The target is a ChlI/MoxR AAA lid domain-containing protein from bacteria, and the sequence used here may be one domain of it: MKVIISYPSKEEEKQIIRQNIFEPVSIDKAVISKDAILEARKVVREVYIDEKISKYIVDIVFASRFPDQFGMANLKEMIGFGASPRASINLALAARAFAFIKRRGYVIPEDIRAVCHDVLRHRIGLTYEAEANNMTSEEIVSEILNRVEVP
The binder is a 64-residue minibinder built around two helices, and it starts as: SKRREERREILRIIFAIAMDAMEEFLEYAREGGGTPEEIEEDEETFEALARIFEEAAEELLEEE

Structure prediction before any mutation:
């Protein structure tokens, strides 16, 4: 039997969750409070990032600006501008959120790699030489991930 | 099954909490005086991550 039900819009779903936070230990799924929502936000922000992971994040972003310092001198003429320090902040937040979804209290390198393309591809500007060679920001992110030492 | 359906609802909530934390950061960044270009970059990041986060949540359903 196939049941076709209209799904809530993305906005309706977000509102339901903002107003209603489910606690896994609670058996009452309808009991959600503002305080639970605020605590859930804090949990994501408190996902642990070890010093070596922090360095990895920074190195990835730095490689987009200074590729020659990471053994990628060939990319120096392909990158018009690299990602700013804001990208490091976004990468850390995205990785924490990804780890939270995976139900871990800490970030591992795989979390960084999982979100890296989506954080960085739009923050790296290409030169005309890169475009002439059909190089994309996606390929640049891939090369960075291949060259930066994984902790 | 009912157990799988409950698990899916829990994972949807976990996904939405993760997305909400990112949205709160975006609101804070806007109020913190980021340039229009910096804010647009952050917004594009948020939009790009939604699919990845949804896929990660769905994978947890498959791990039962």
């Amino acid at each position: 039997m196939k049941v076709i039900i209209s799904y809530p819009s993305k906005e309706e779903e977000k509102q339901i969750i903002r107003q209603n936070i489910f606690e896994p230990v609670s058996i009452d799924k309808a009991v959600i409070s503002k305080d639970a929502i605020l605590e859930a936000r804090k949990v994501v922000r408190e996902v642990y990032i070890d010093e070596k992971i922090s360095k990895y994040i920074v190195d990835i972003v730095f490689a987009s600006r200074f590729p020659d310092q990471f053994g990628m001198a060939n990319l120096k003429e392909m990158i018009g501008f690299g990602a700013s320090p804001r990208a490091s902040i976004n990468l850390a937040l995205a990785a924490r959120a990804f780890a939270f979804i995976k139900r871990r209290g800490y970030v591992i390198p795989e979390d960084i790699r999982a979100v890296c393309h989506d954080v960085l591809r739009h923050r790296i500007g290409l030169t005309y030489e890169a475009e002439a060679n059909n190089m994309t920001s996606e390929e640049i992110v891939s090369e960075i991930l291949n060259r930066v030492e994984v902790p | 099954s009912k157990r799988r359906e409950e698990r899916r609802e829990i994972l949807r909530i976990i996904f939405a909490i993760a997305m909400d934390a990112m949205e709160e950061f975006l609101e804070y960044a806007r109020e913190g005086g980021g340039t229009p270009e910096e804010i647009e970059e952050d917004e594009e990041t948020f939009e790009a991550l939604a699919r990845i986060f949804e896929e990660a949540a769905e994978e947890l359903l498959e791990e039962e």

The site is mostly helical. A greasy surface, including Ile37, Ala40, Val44, Leu93, Ala94, Phe98, Phe100 and Ile101, is bordered by basic residues such as Arg18, Arg41, Arg45, Arg86, Lys102, Arg103 and Arg123, with Asp118 as an acidic exception. In the starting model, binder helix 1 lays Ile14, Ile17 and Phe25 on the greasy part, while helix 2 adds Leu49 and Phe53 and places Glu41 and Asp42 near target arginines. Structures and outcomes alike are computed, not measured. Each variant is compared with the incumbent, the best design so far, and replaces it only if predicted to be better.

The first variant carries Glu6→Arg + Asp20→Glu, both in helix 1. Glu6 has no steady target contact; Asp20 packs against the target's Arg18 and forms salt bridges with Arg18 and Arg41. Together the edits are predicted to be very helpful, and the variant becomes the incumbent. The pose shifts: Glu20 now lies against Ile37 and Leu38, while Arg6 finds no steady partner. Glutamate's extra carbon probably helps it reach this greasy pair, though the edits' effects cannot be separated.

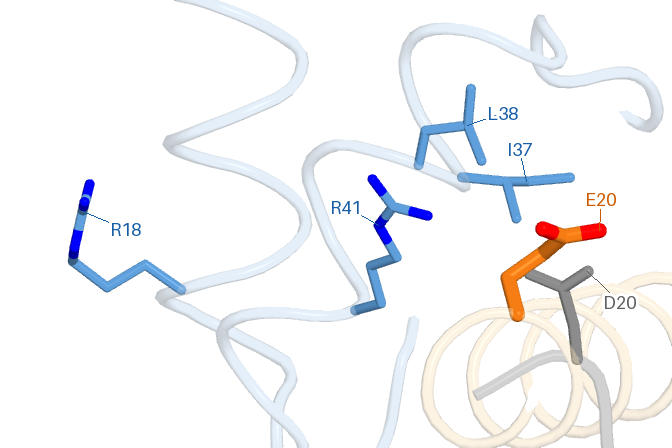
Asp20→Glu in close-up, with the old side chain in gray, the new one in orange and the target's Arg18, Ile37, Leu38 and Arg41 in blue. Dashes in these pictures mark polar contacts in a single prediction; only those that persist from model to model count as bonds in the text.

Next comes Tyr28→Asp + Gly34→Ala + Leu60→Val, at helix 1, the loop and helix 2. Tyr28 has no steady contact, Gly34 only grazes the target's Arg86, and Leu60 packs on Ile101. This variant too is predicted to be very helpful and takes over as the incumbent. Asp28 forms a salt bridge with the target's Arg45, Ala34 still only grazes Arg86, and Val60 rests on Lys102 and Arg103. An acid beside a basic residue is the likeliest contributor, but the three edits arrive together.

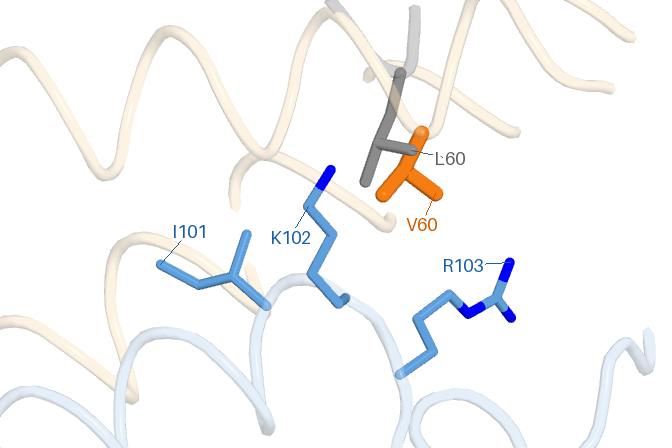
Leu60→Val beside the target's Ile101, Lys102 and Arg103.

Now take Arg6→Val + Phe46→Leu. In the incumbent, the Arg6 side chain hydrogen-bonds to the backbone of the target's Ile27 and forms a salt bridge with the target's own Asp28. Phe46, in helix 2, merely brushes Asn90 and Leu93. The prediction is a strongly harmful change, so the incumbent stays. Neither new side chain holds a steady contact, the pose shifts, and the binder's Phe25 leaves Ile89. The lost contacts fit a weaker interface, but they do not show which edit matters.

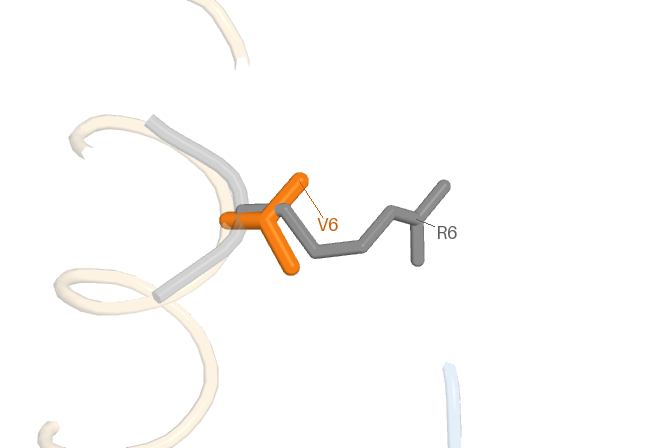
Arg6→Val, with the old binder laid onto the new pose; no target residue is close enough to be drawn.

The variant Ile17→Gly + Ala21→Gln + Asp42→Glu touches both helices. Ile17 packs on the target's Ile37, Ala40, Arg41 and Phe100, and Ala21 on Val44. Asp42 packs on Arg86, forms salt bridges with Arg86 and Arg123, and hydrogen-bonds to Asn90. As a set, the edits are predicted to be very harmful; the incumbent holds. Glu42 keeps every listed contact of Asp42, and Gln21 spreads over Arg41, Val44, Arg45 and Leu93, but Gly17 only skims its neighbors. Losing a greasy side chain at 17 is a plausible cause.

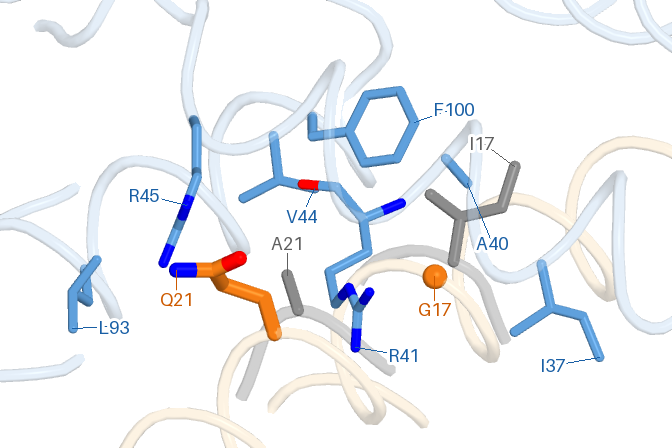
Ile17→Gly and Ala21→Gln near the target's Ile37, Ala40, Arg41, Val44, Arg45, Leu93 and Phe100.

Position 17 returns in Ile17→Trp + Asp28→Leu. The incumbent has Ile17 on that same greasy patch and Asp28 in its salt bridge with the target's Arg45. The pair is predicted to be very harmful and is not kept. The model settles on no reliable placement, so there are no new contacts to read. Tryptophan may be too bulky where isoleucine fits, and leucine cannot replace the charge at 28; either could contribute.

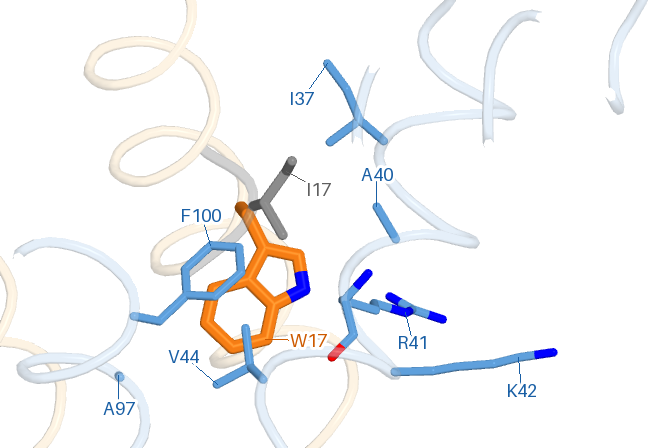
Ile17→Trp, with the variant laid onto the earlier design's pose, near the target's Ile37, Ala40, Arg41, Lys42, Val44, Ala97 and Phe100.

In helix 2, consider Glu41→Lys + Leu49→Pro. Glu41 packs on the target's His122 and Arg123, hydrogen-bonds to both through its backbone, and forms a salt bridge with Arg123. Leu49 packs on Ala94, Val115 and Asp118. Strong harm is predicted, and the incumbent survives. Again no dependable pose emerges. Lysine puts a positive charge near Arg123, and proline tends to disrupt a helix, so both edits are suspects.

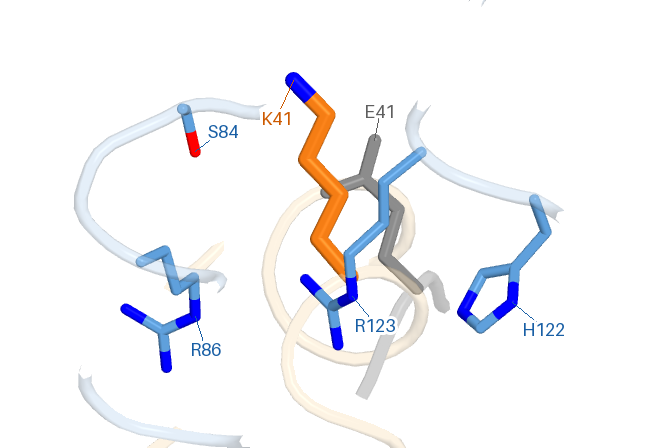
Glu41→Lys, with the variant laid onto the earlier design's pose, near the target's Ser84, Arg86, His122 and Arg123.

A gentler-looking set is Glu41→Met + Leu49→Ile + Val60→Ile, replacing the same Glu41 and Leu49 contacts along with Val60's packing on Lys102 and Arg103. It is nonetheless predicted to be very harmful, leaving the incumbent in place. The binder's position is once more unresolved. Methionine cannot form a salt bridge with Arg123, which may matter, but the shares of the other two edits are unknown.

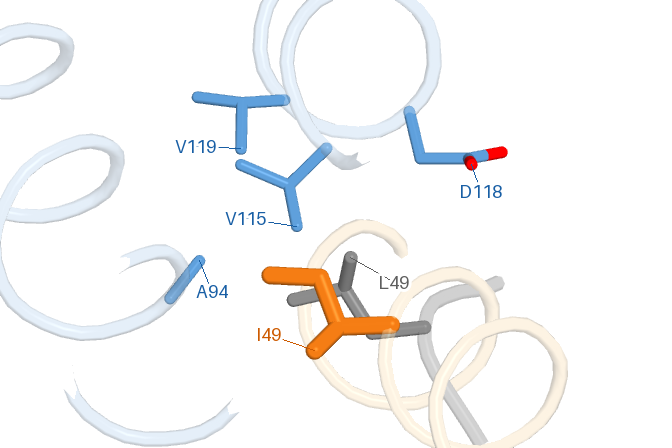
Leu49→Ile, with the variant laid onto the earlier design's pose, near the target's Ala94, Val115, Asp118 and Val119.

Back in helix 1, the variant Ile17→Gln + Phe25→Trp alters two greasy contacts: Ile17 as before, and Phe25 on the target's Ile89 and Leu93. The outcome is predicted to be very harmful, and the incumbent remains. Gln17 keeps only Phe100. Trp25 holds Leu93 and gains packing and a hydrogen bond with Asn90, but gives up Ile89. A polar side chain probably suits the greasy patch under position 17 poorly, although Trp25 may share the blame.

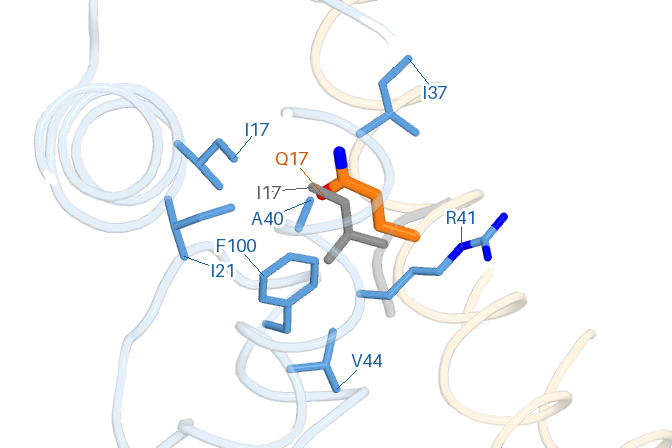
Ile17→Gln near the target's Ile17, Ile21, Ile37, Ala40, Arg41, Val44 and Phe100.

Then comes Arg6→Leu + Ala21→Ser + Phe25→Tyr, all in helix 1. The old residues are Arg6 with its polar contacts to Ile27 and Asp28 of the target, Ala21 on Val44, and Phe25 on Ile89 and Leu93. This is another variant predicted to be very harmful, so nothing carries forward. Yet Leu6 packs on Ile27, Ser21 keeps Val44, and Tyr25 keeps both partners while adding a hydrogen bond to Arg86. The contacts do not explain so large a loss.

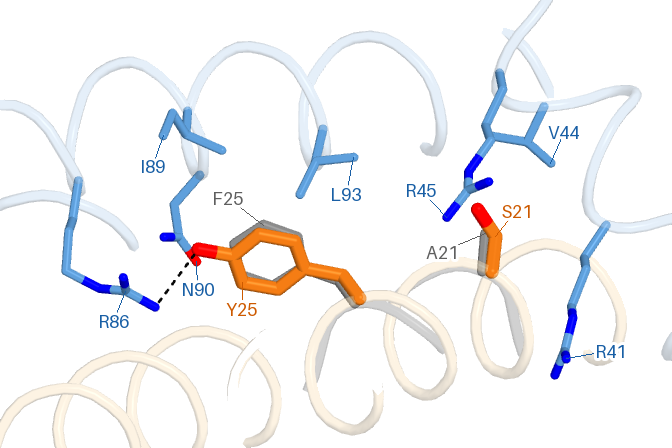
Phe25→Tyr and Ala21→Ser near the target's Arg41, Val44, Arg45, Arg86, Ile89, Asn90 and Leu93.

The variant Arg6→Thr + Leu11→Ile removes the same Arg6 contacts and reshapes Leu11, which only grazes Ile101 and Arg103. It is predicted to be harmless, with no clear change either way, and the incumbent is retained. Thr6 has no steady contact, and Ile11 brushes only Arg103. Arg6's polar contacts therefore seem dispensable, at least in this pairing.

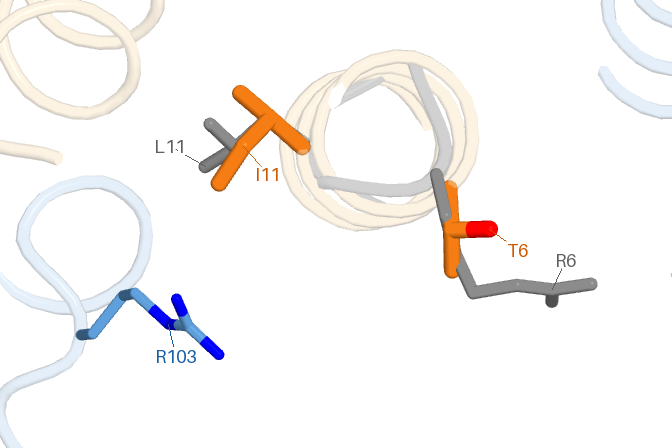
Arg6→Thr and Leu11→Ile near the target's Arg103, with the old binder laid onto the new pose.

Ile10→Ser + Ala56→Trp pairs a helix 1 residue lacking steady contact with a helix 2 alanine that packs on the target's Phe98. Great harm is predicted; the incumbent stands. The pose shifts, Trp56 lies on Ile101 and Lys102 instead of Phe98, and Glu41 loses its contacts with His122. The tryptophan is probably too large for alanine's place, though Ser10 cannot be cleared.

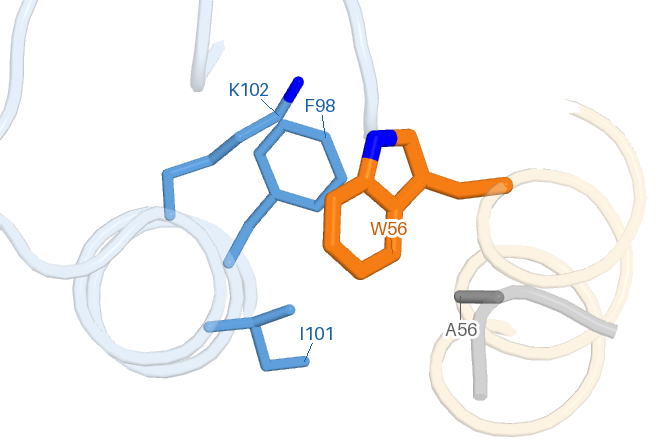
Ala56→Trp near the target's Phe98, Ile101 and Lys102.

Helix 2 takes three edits in Glu41→His + Glu44→Asp + Phe46→Met. Glu41 has its contacts with His122 and Arg123, Glu44 packs on His122, and Phe46 just touches Asn90 and Leu93. The combination is predicted to be very harmful and is set aside. No trustworthy pose results. Histidine lacks glutamate's negative charge, a likely handicap beside Arg123, but the other edits may add to the loss.

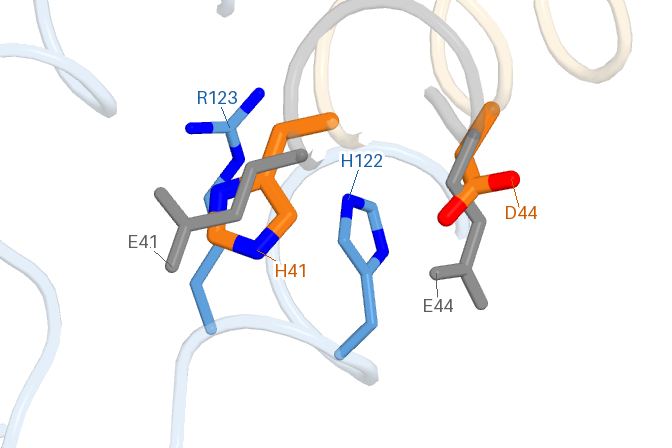
Glu41→His and Glu44→Asp, with the variant laid onto the earlier design's pose, near the target's His122 and Arg123.

Further along helix 2, Ile52→Thr is joined by Glu64→Gln at the chain's end. Ile52 packs on the target's Phe98 and Asp118; Glu64 has no steady contact. The variant is predicted to be helpful, a clear gain though not a large one, and becomes the incumbent. Thr52 stays on Phe98 and hydrogen-bonds to Asp118, while Gln64 still touches nothing steadily. Threonine's hydroxyl offers Asp118 a polar partner that isoleucine cannot, which probably helps.

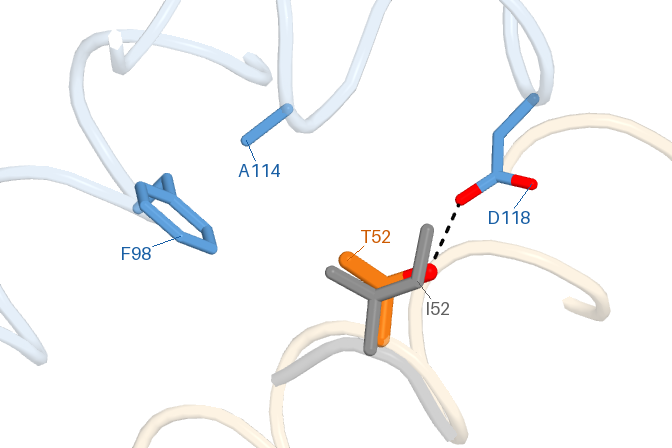
Ile52→Thr near the target's Phe98, Ala114 and Asp118.

Against this new incumbent stands Met22→Arg + Glu24→Met, in helix 1. Met22 packs on Leu93; Glu24 packs on Arg41 and forms salt bridges with Arg41 and Arg45. The prediction is severe harm, and the incumbent keeps its place. Arg22 has no steady contact, and Met24 packs on Leu38 and Arg41 without a salt bridge. The pair swaps a greasy contact and an acid for side chains of the wrong character, a reasonable explanation for the joint loss.

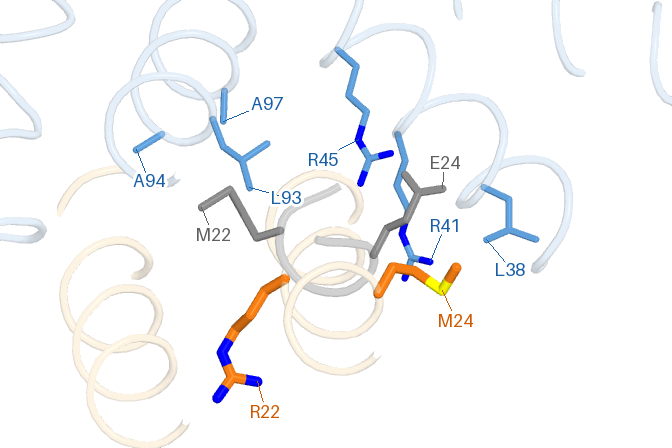
Glu24→Met and Met22→Arg near the target's Leu38, Arg41, Arg45, Leu93, Ala94 and Ala97.

Met19→Asp + Ala48→Asp puts one new acid in each helix. Met19 has no steady target contact, and Ala48 packs on Asp118. The pair is predicted to be very harmful, so the incumbent is unchanged. Asp48 sits close to the like-charged Asp118, yet gains a salt bridge with Arg121 and a hydrogen bond to His122; Glu41 loses its backbone hydrogen bonds. Asp19 touches nothing steadily. The contacts leave the size of the loss unexplained.

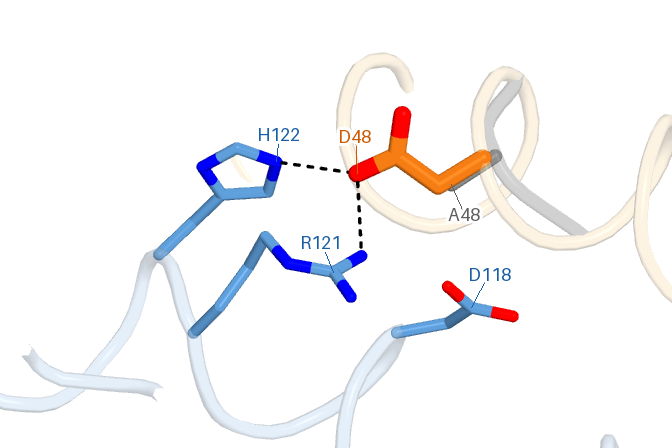
Ala48→Asp near the target's Asp118, Arg121 and His122.

In Ala21→Gly + Glu44→Gln, the old Ala21 packs on the target's Arg41 and Val44, and Glu44 on His122. This too is predicted to be very harmful, and the incumbent continues. Gln44 still packs on His122, but Gly21 has no steady contact, and Ile17 and Glu20 lose packing nearby. Glycine removes the small greasy side chain and tends to loosen a helix, which may explain much of the loss.

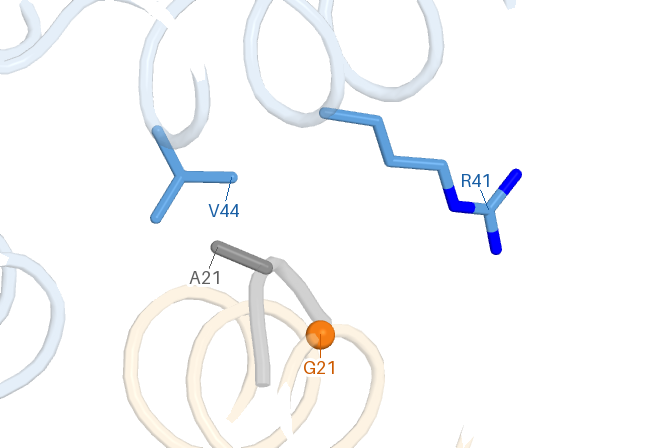
Ala21→Gly near the target's Arg41 and Val44.

Finally, Ala48→Asp + Ala57→Gly revisits the alanine on Asp118 and alters one that only grazes Ile101. The variant is predicted to be harmless, about level with the incumbent, which is kept. Asp48 shows the same mix of contacts as before, and Gly57 still grazes Ile101. With Asp48 common to both, the heavy loss seen alongside Met19→Asp probably owes more to position 19 or to that combination.

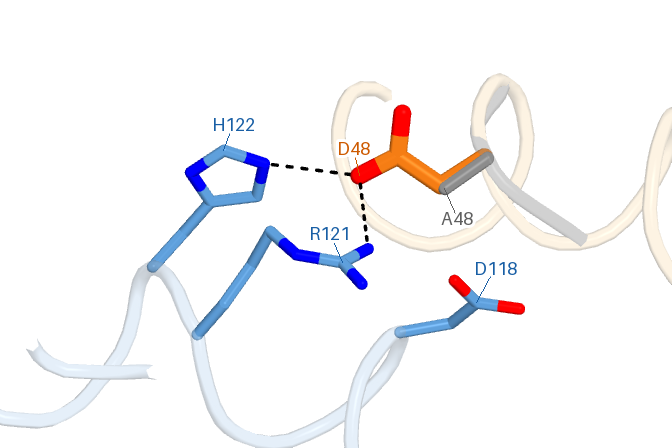
Ala48→Asp in this variant, near the target's Asp118, Arg121 and His122.

The overall best is thus the incumbent that gained Thr52 and Gln64, on top of Arg6, Glu20, Asp28, Ala34 and Val60. It is predicted to be far better than the start: SKRRERRREILRIIFAIAMEAMEEFLEDAREGGATPEEIEEDEETFEALARTFEEAAEEVLEEQ

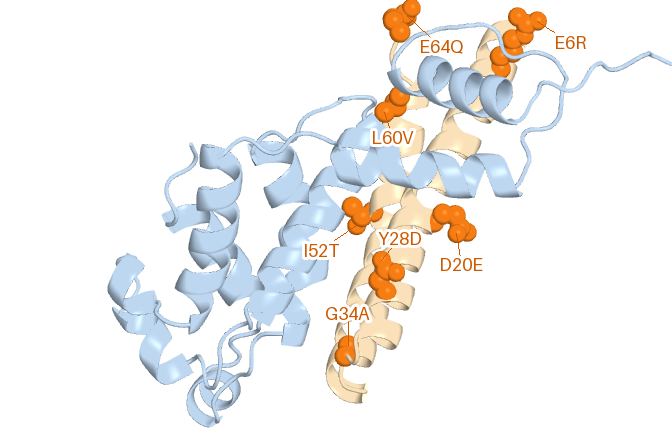
The whole final complex, with the target in pale blue, the binder in pale orange and the side chains that differ from the start as orange spheres.

What does this target want from a binder? On helix 1, the predictions favor a medium-sized greasy residue at 17: glycine, glutamine and tryptophan all appear in strongly harmful variants. Alanine at 21 and phenylalanine at 25 are also favored over the alternatives tried, though always with other edits present. Met22 supplies a further greasy contact. Acids at 20, 24 and 28 suit Arg41 and Arg45, and the glutamate at 20 also reaches Ile37 and Leu38.

On helix 2, Glu41 and Asp42 face Arg86 and Arg123. Every replacement of Glu41 comes with a large predicted loss, but never alone; Asp42→Glu preserves the contacts, so its own effect stays open. Leucine at 49 and alanine at 56 look well matched to their greasy neighbors, and threonine at 52 can serve both Phe98 and Asp118. Position 48 tolerates aspartate in one pairing, and position 6 tolerates threonine in another.

The predictions advise against polar or oversized side chains on the greasy patch, against positive or neutral ones where an acid meets the arginines, and against glycine or proline within the contacting helices. Since most edits come in groups, these are leanings rather than rules, and whether any of these designs really binds is unknown.